Client: A glutamate on one of the target's helices meets both side chains and backbone of my nanobody. What surrounds it? The target is small ribosomal subunit protein bS18m from Agaricomycetidae.

Target sequence: MSRMDHMIRTKPRQVAKTSRQARKTDIFYQLGIDPLSMATNASVLSEYVTEMGLIKPRLITNLTVKSQRKIGKAIRRARMMGVLPIFHKLWA

Starting nanobody: EVQLVESGGGQVETGGSLRLSCQASGSILSLTLTAWFRQRPGKEREFVATIFFRTGTLTYGSSVKGRFTISRDNAKSTVYLQMNSLKPEDTAVYYCYAFRRLRRSWGQGTQVTVSS

Modelled complex:
Amino acid sequence: MSRMDHMIRTKPRQVAKTSRQARKTDIFYQLGIDPLSMATNASVLSEYVTEMGLIKPRLITNLTVKSQRKIGKAIRRARMMGVLPIFHKLWA
Amino acid sequence: EVQLVESGGGQVETGGSLRLSCQASGSILSLTLTAWFRQRPGKEREFVATIFFRTGTLTYGSSVKGRFTISRDNAKSTVYLQMNSLKPEDTAVYYCYAFRRLRRSWGQGTQVTVSS
């Protein structure tokens, strides 16, 4: 059982969640979905890239380490397949 | 923040059917996905079904596949869960869930009780 994520009264520096903490915020963990299967779903992948086309860090994504690695792989695969643009965010 | 209101819960006998509704504030077309989760007594919240709005892709948990169907009515901003062939192990609080812009929203839940 993961400890509930709770903000202490003095606000700490922003750090990425541990994978245990991230289980409650990681949609791939919660839905039981392999992030690599999202390589064909640009709308999901676009949540994880910046407007400059960079992959968002775990501080922003709130994913487990495993899911973060896999979503990065899914993004690179989607770019190779032409599903996702290489240089900037482009879809609607 | 998307607000979600579940309805349609209740008591039903084994083998029966029930339809849950989840009404979202604003248009559901702006969401990346919605989903249903459930929490059975003494257990952690578990995935039931999801719909990815832009692709229309549907995914189900293995224990409900073939018995439950997720659907939507875009005009009413509502997502449904049709539950058929209900079993006592389906007894749980069912939660509507939405994801947009890396933010999650949960409804307050609706109780489903399947009597033997």

Consultant: That is target E47, numbering each chain sequentially rather than by an antibody scheme. It hydrogen-bonds to binder T32 and the backbone of binder R101 and L102. Elsewhere, the binder's F37, F47, F52 and F99 cover a largely nonpolar surface that includes target I27, L31, I33, M38 and V44. Every structure and effect on binding here is computed, so each is a plausible guess rather than a measurement.

Client: The first step is F99D, in CDR3. What happens?

Consultant: Predicted affinity falls sharply. The phenylalanine rests against target I27 and E47, whereas the aspartate variant has no reliable placement. Aspartate probably costs nonpolar packing and also brings a negative charge beside the glutamate.

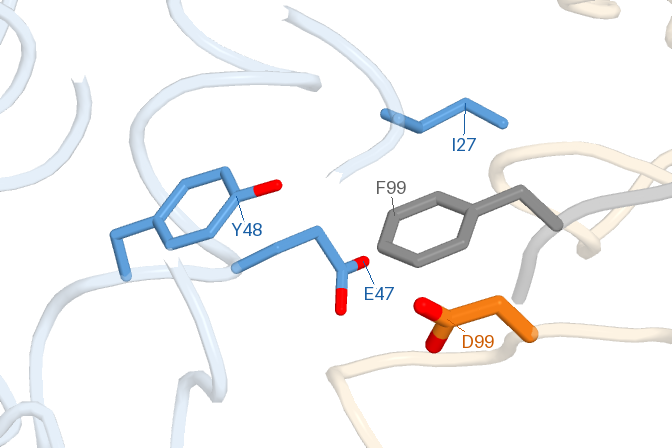
Binder F99D near target I27, E47 and Y48, with the old side chain gray, the new one orange and target residues blue. Dashes in these pictures mark polar contacts in a single prediction; only those that persist from model to model count as bonds in the text.

Client: What about L102F, in the same loop?

Consultant: It is a far poorer predicted binder. Besides its backbone hydrogen bond, the leucine nestles against target E47, Y48 and I60. With phenylalanine, the docking becomes uncertain. Both are hydrophobic, so the rigid ring may simply be the wrong size or shape.

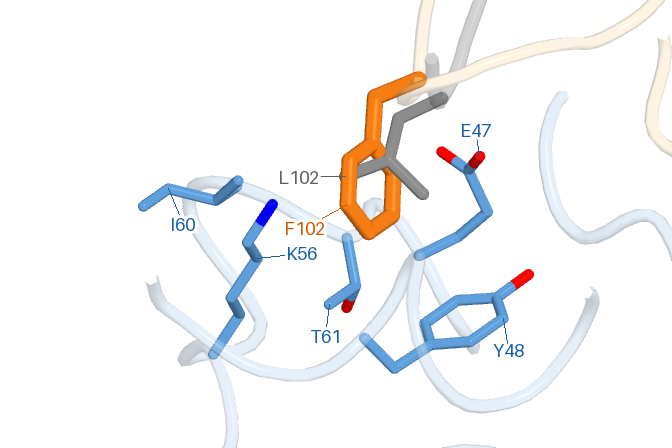
Binder L102F among target E47, Y48, K56, I60 and T61.

Client: And its neighbour, with R101K?

Consultant: Predicted affinity is essentially unchanged, so the starting design remains the incumbent, the best so far. Arginine and lysine both hydrogen-bond to target E47 through the backbone, which plausibly explains why exchanging these positive side chains matters little.

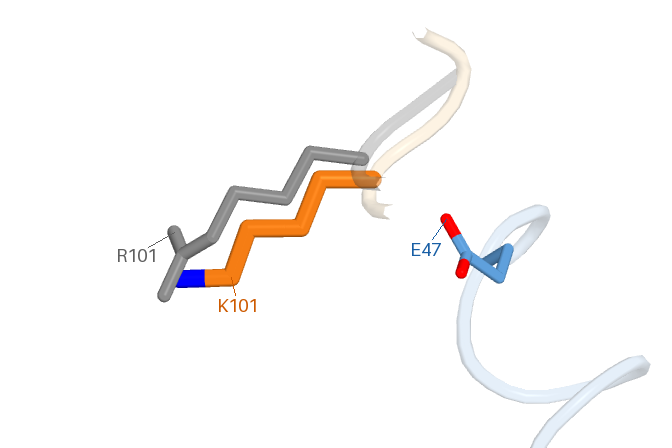
Binder R101K beside target E47.

Client: How does T55N fare in CDR2?

Consultant: It scores about level with the incumbent and is not kept. Threonine leans on N41 in a target loop, while asparagine only grazes it. That packing seems to contribute little.

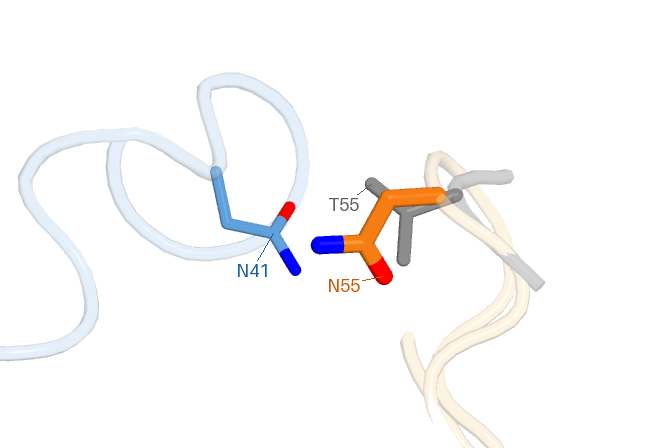
Binder T55N beside target N41.

Client: Back in CDR3, what does L102G do?

Consultant: It is predicted to destabilize the complex greatly. Glycine has no side chain to replace the leucine against target E47, Y48 and I60, and no dependable arrangement emerges. It could still offer a backbone hydrogen bond, but the leucine's packing presumably holds that backbone in place, and glycine may also loosen the loop.

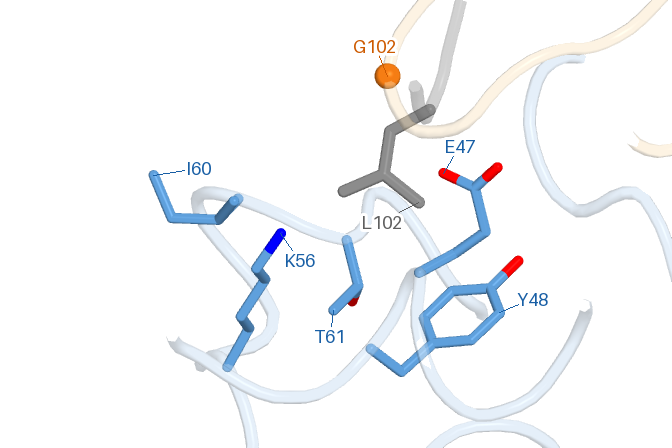
Binder L102G laid onto the earlier design's pose, near target E47, Y48 and I60.

Client: Further along CDR3, what comes of R104Q?

Consultant: Predicted affinity rises, and this becomes the incumbent. Arginine lies against target T25. Glutamine keeps that contact and adds a hydrogen bond to the backbone of target K24. A neutral amide may suit this stretch, which is rich in lysine and arginine, better than another positive charge.

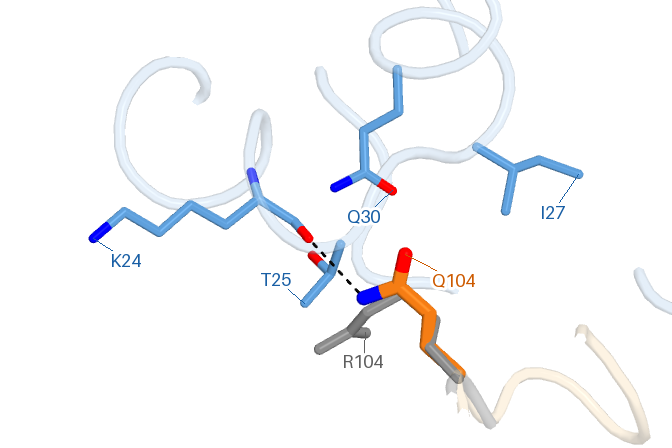
Binder R104Q near target K24, T25, I27 and Q30.

Client: The next step adds Y97N and R101N together, both in CDR3. How do they compare?

Consultant: The pair scores above the incumbent, and both are carried forward. Binder Y97, hydrogen-bonded to target Q30 at the start, by now only skims target I27 and Q30, and N97 just brushes I27. Binder N101 retains the backbone bond to target E47.

Meanwhile, binder Q104 trades its bond to target K24 and its packing on T25 for hydrogen bonds to the T25 backbone and Q30, plus packing on I27. Removing the tyrosine may make room for this shift, but neither edit can be credited alone.

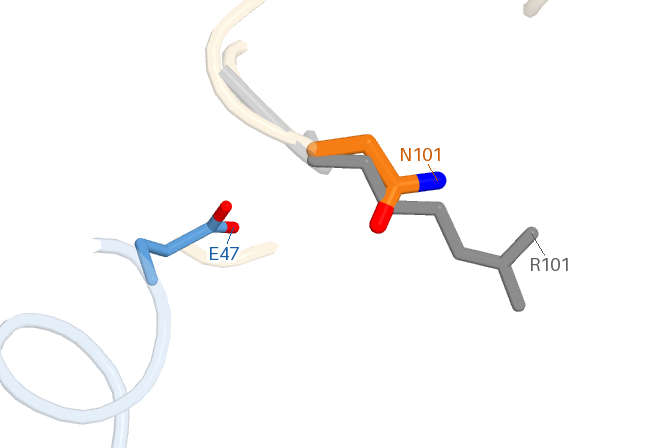
Binder R101N beside target E47.

Client: What if F99V and Q104Y come together in that loop?

Consultant: Predicted affinity is much lower. The incumbent's F99 touches target I27 and E47, and its Q104 engages T25, I27 and Q30, but this variant cannot be placed with any certainty. Valine may be too short, tyrosine too bulky, or both.

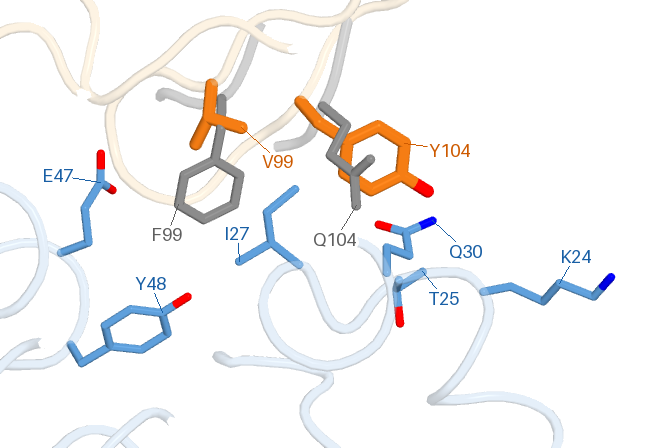
Binder F99V and Q104Y laid onto the earlier design's pose, near target T25, I27, Q30 and E47.

Client: And Q104H on its own?

Consultant: It scores far below the incumbent. Histidine preserves the bond to the target's T25 backbone and the packing on I27, but loses the bond to Q30. Elsewhere, binder L33 gains contact with target I27, while binder F37 comes off target L31. The ring probably cannot bridge both hydrogen-bond partners as the flexible glutamine does.

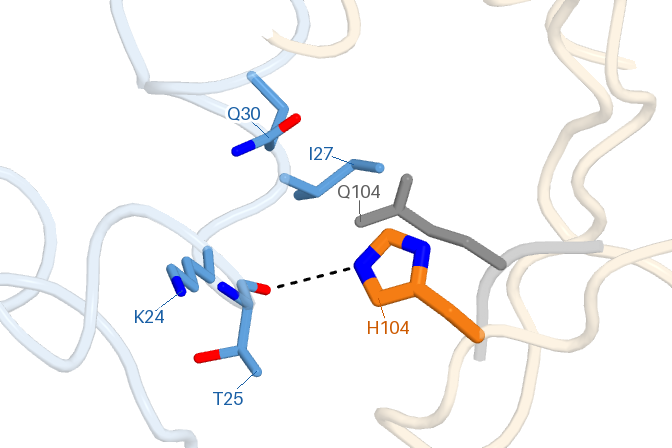
Binder Q104H near target K24, T25, I27 and Q30.

Client: What does R54T do in CDR2?

Consultant: Predicted affinity holds steady, and the incumbent stays. Both residues sit against target S43, and threonine adds a hydrogen bond to it. Such a bond may merely replace one with water, so an extra contact need not bring a gain.

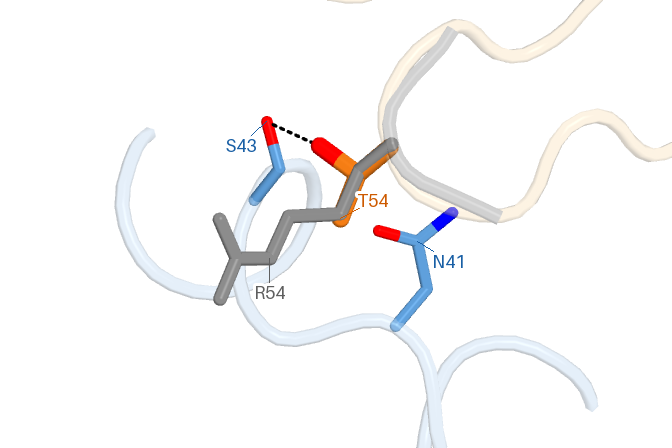
Binder R54T near target N41 and S43.

Client: How about R100Y with Q104N, in CDR3?

Consultant: That makes a much poorer predicted binder. Position 100 hardly reaches target E47 as either arginine or tyrosine. Binder N104 keeps the bond to the target's T25 backbone but loses I27 and Q30. Binder F99 also loses its packing on target E47, although binder L33 picks up I27. Asparagine is one methylene shorter than glutamine, so reach is a likely problem, but R100Y could share the blame.

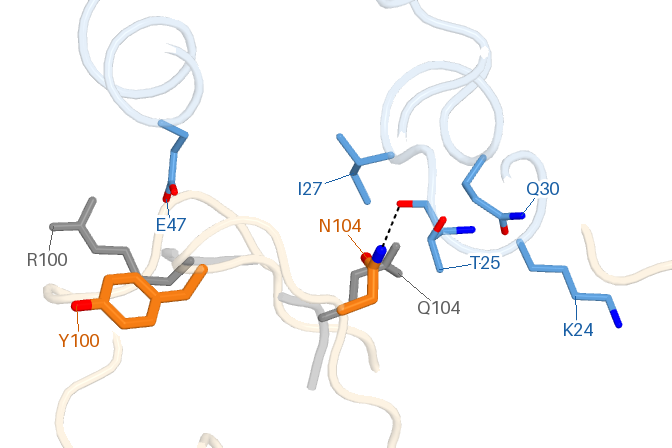
Binder R100Y and Q104N with target K24, T25, I27, Q30 and E47.

Client: In CDR1, what follows from T32L and L33N?

Consultant: Together they are predicted to destabilize the complex severely. Binder T32 packs against target V44 and hydrogen-bonds to E47, whereas L32 makes no lasting contact. Binder position 33 goes from brushing target I27 and L31 to brushing E47.

The changes spread: binder F99 loses its packing on target E47, L102 its backbone bond to E47, and T55 its contact with target N41, while binder F53 gains target S43. Losing the threonine hydroxyl may unsettle the network around the glutamate, though this step cannot separate the two edits.

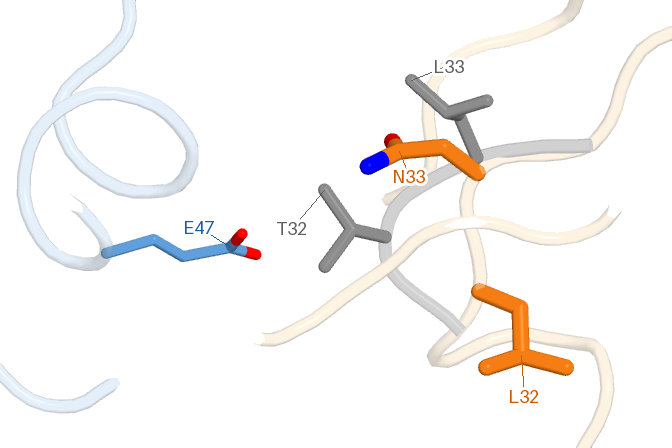
Binder T32L and L33N near target E47, with the old binder laid onto the new pose.

Client: What is the result of F53I, in CDR2?

Consultant: Predicted affinity is higher, and the edit joins the incumbent. Neither phenylalanine nor isoleucine has a persistent target contact here. Binder L33 gains packing on target I27, but that also appears in poorer variants, so the contacts do not really explain the gain.

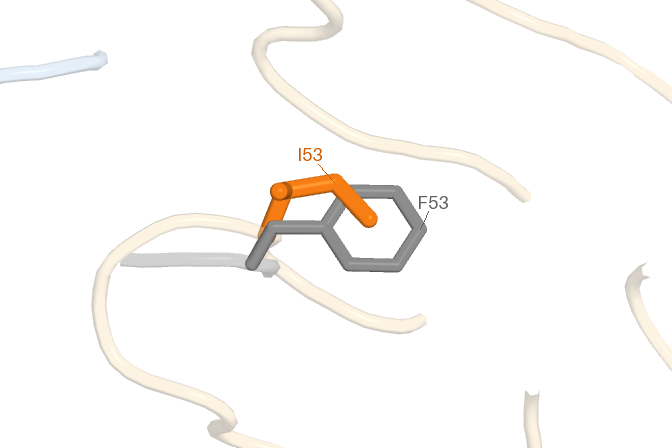
Binder F53I, with no target residue close enough to be drawn.

Client: And T55E in CDR2 combined with Q104R in CDR3?

Consultant: Predicted affinity falls. Glutamate rests on target N41 as threonine does. Arginine keeps the packing on target I27 and the hydrogen bond to Q30, but lacks glutamine's bond to the T25 backbone. That loss fits the earlier preference for glutamine, though T55E may contribute too.

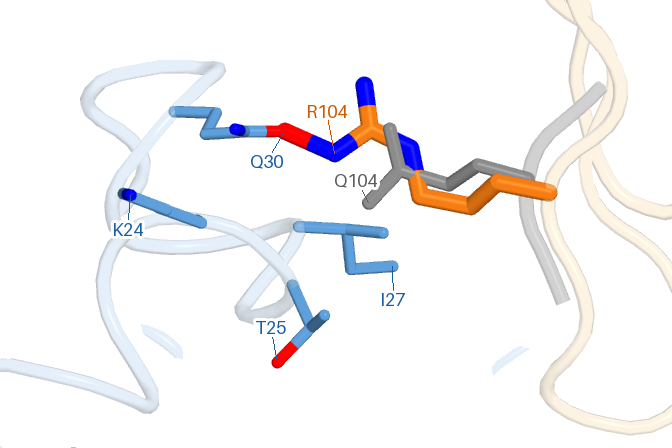
Binder Q104R near target K24, T25, I27 and Q30.

Client: How does T32R compare, in CDR1?

Consultant: It is about as good a predicted binder as the incumbent, which stays. Threonine's packing on target V44 and E47 and its hydrogen bond to E47 give way to a salt bridge with E47, hydrogen bonds to the side chain and backbone of target S43, and packing on both residues. Binder F99, however, loses its E47 contact. The gains and losses appear to cancel.

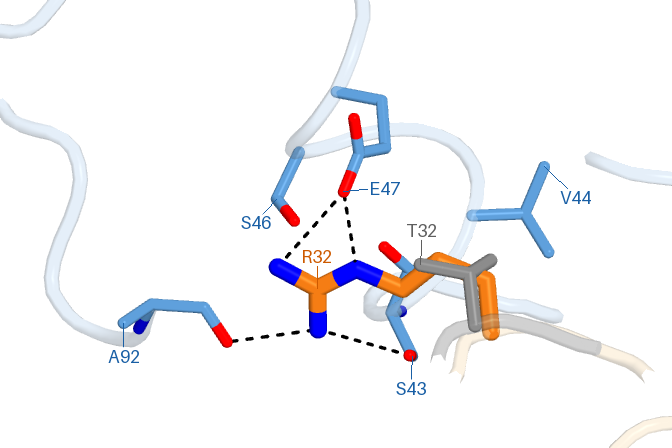
Binder T32R near target S43, V44, S46 and E47.

Client: What about L102W in CDR3?

Consultant: Predicted affinity falls steeply. Leucine's fit against target E47, Y48 and I60 is replaced by a complex with no trustworthy geometry. Taken with phenylalanine and glycine, tryptophan suggests that this spot needs filling but cannot accommodate an aromatic ring.

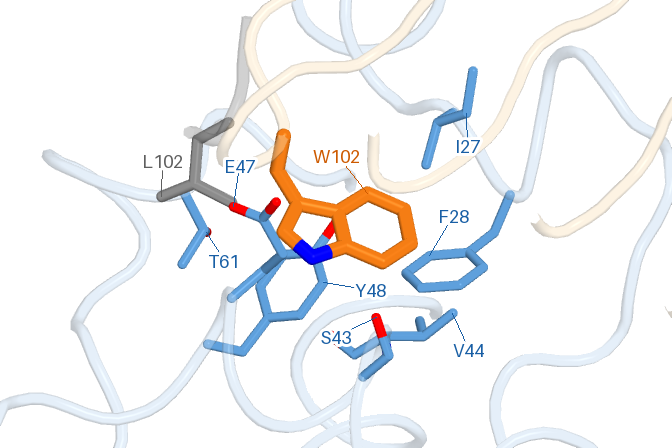
Binder L102W laid onto the earlier design's pose, near target I27, F28, V44, E47 and Y48.

Client: Which design comes out best overall?

Consultant: The one carrying F53I, Y97N, R101N and R104Q. It is a far better predicted binder than the start, and its interface is modelled with confidence.

Final nanobody: EVQLVESGGGQVETGGSLRLSCQASGSILSLTLTAWFRQRPGKEREFVATIFIRTGTLTYGSSVKGRFTISRDNAKSTVYLQMNSLKPEDTAVYYCNAFRNLRQSWGQGTQVTVSS

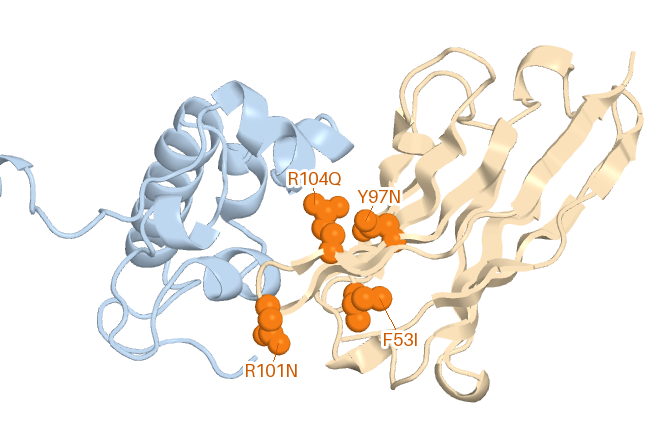
The whole final complex, with the target pale blue, the binder pale orange and side chains that differ from the start as orange spheres.

Client: So what does this target want from a binder?

Consultant: The predictions favor surrounding target E47 with backbone hydrogen bonds from binder positions 101 and 102 and a polar partner at 32, either threonine or arginine. Alongside these, they favor phenylalanine at 99 against target I27 and leucine at 102 against target Y48 and I60. At binder 104, glutamine does best of the residues tried, apparently because it spans the target's T25 backbone and Q30.

Binder F37, F47, T50 and F52 cover the patch around target L31, I33, M38 and V44, though no step tests them. Isoleucine at binder 53 and the asparagine pair at 97 and 101 are favored, perhaps indirectly, while the single swaps at 54, 55 and 101 make little difference.

The predictions argue against aspartate at binder 99, glycine or aromatic rings at 102, the T32L and L33N pair, and replacements at 104 that give up either hydrogen bond.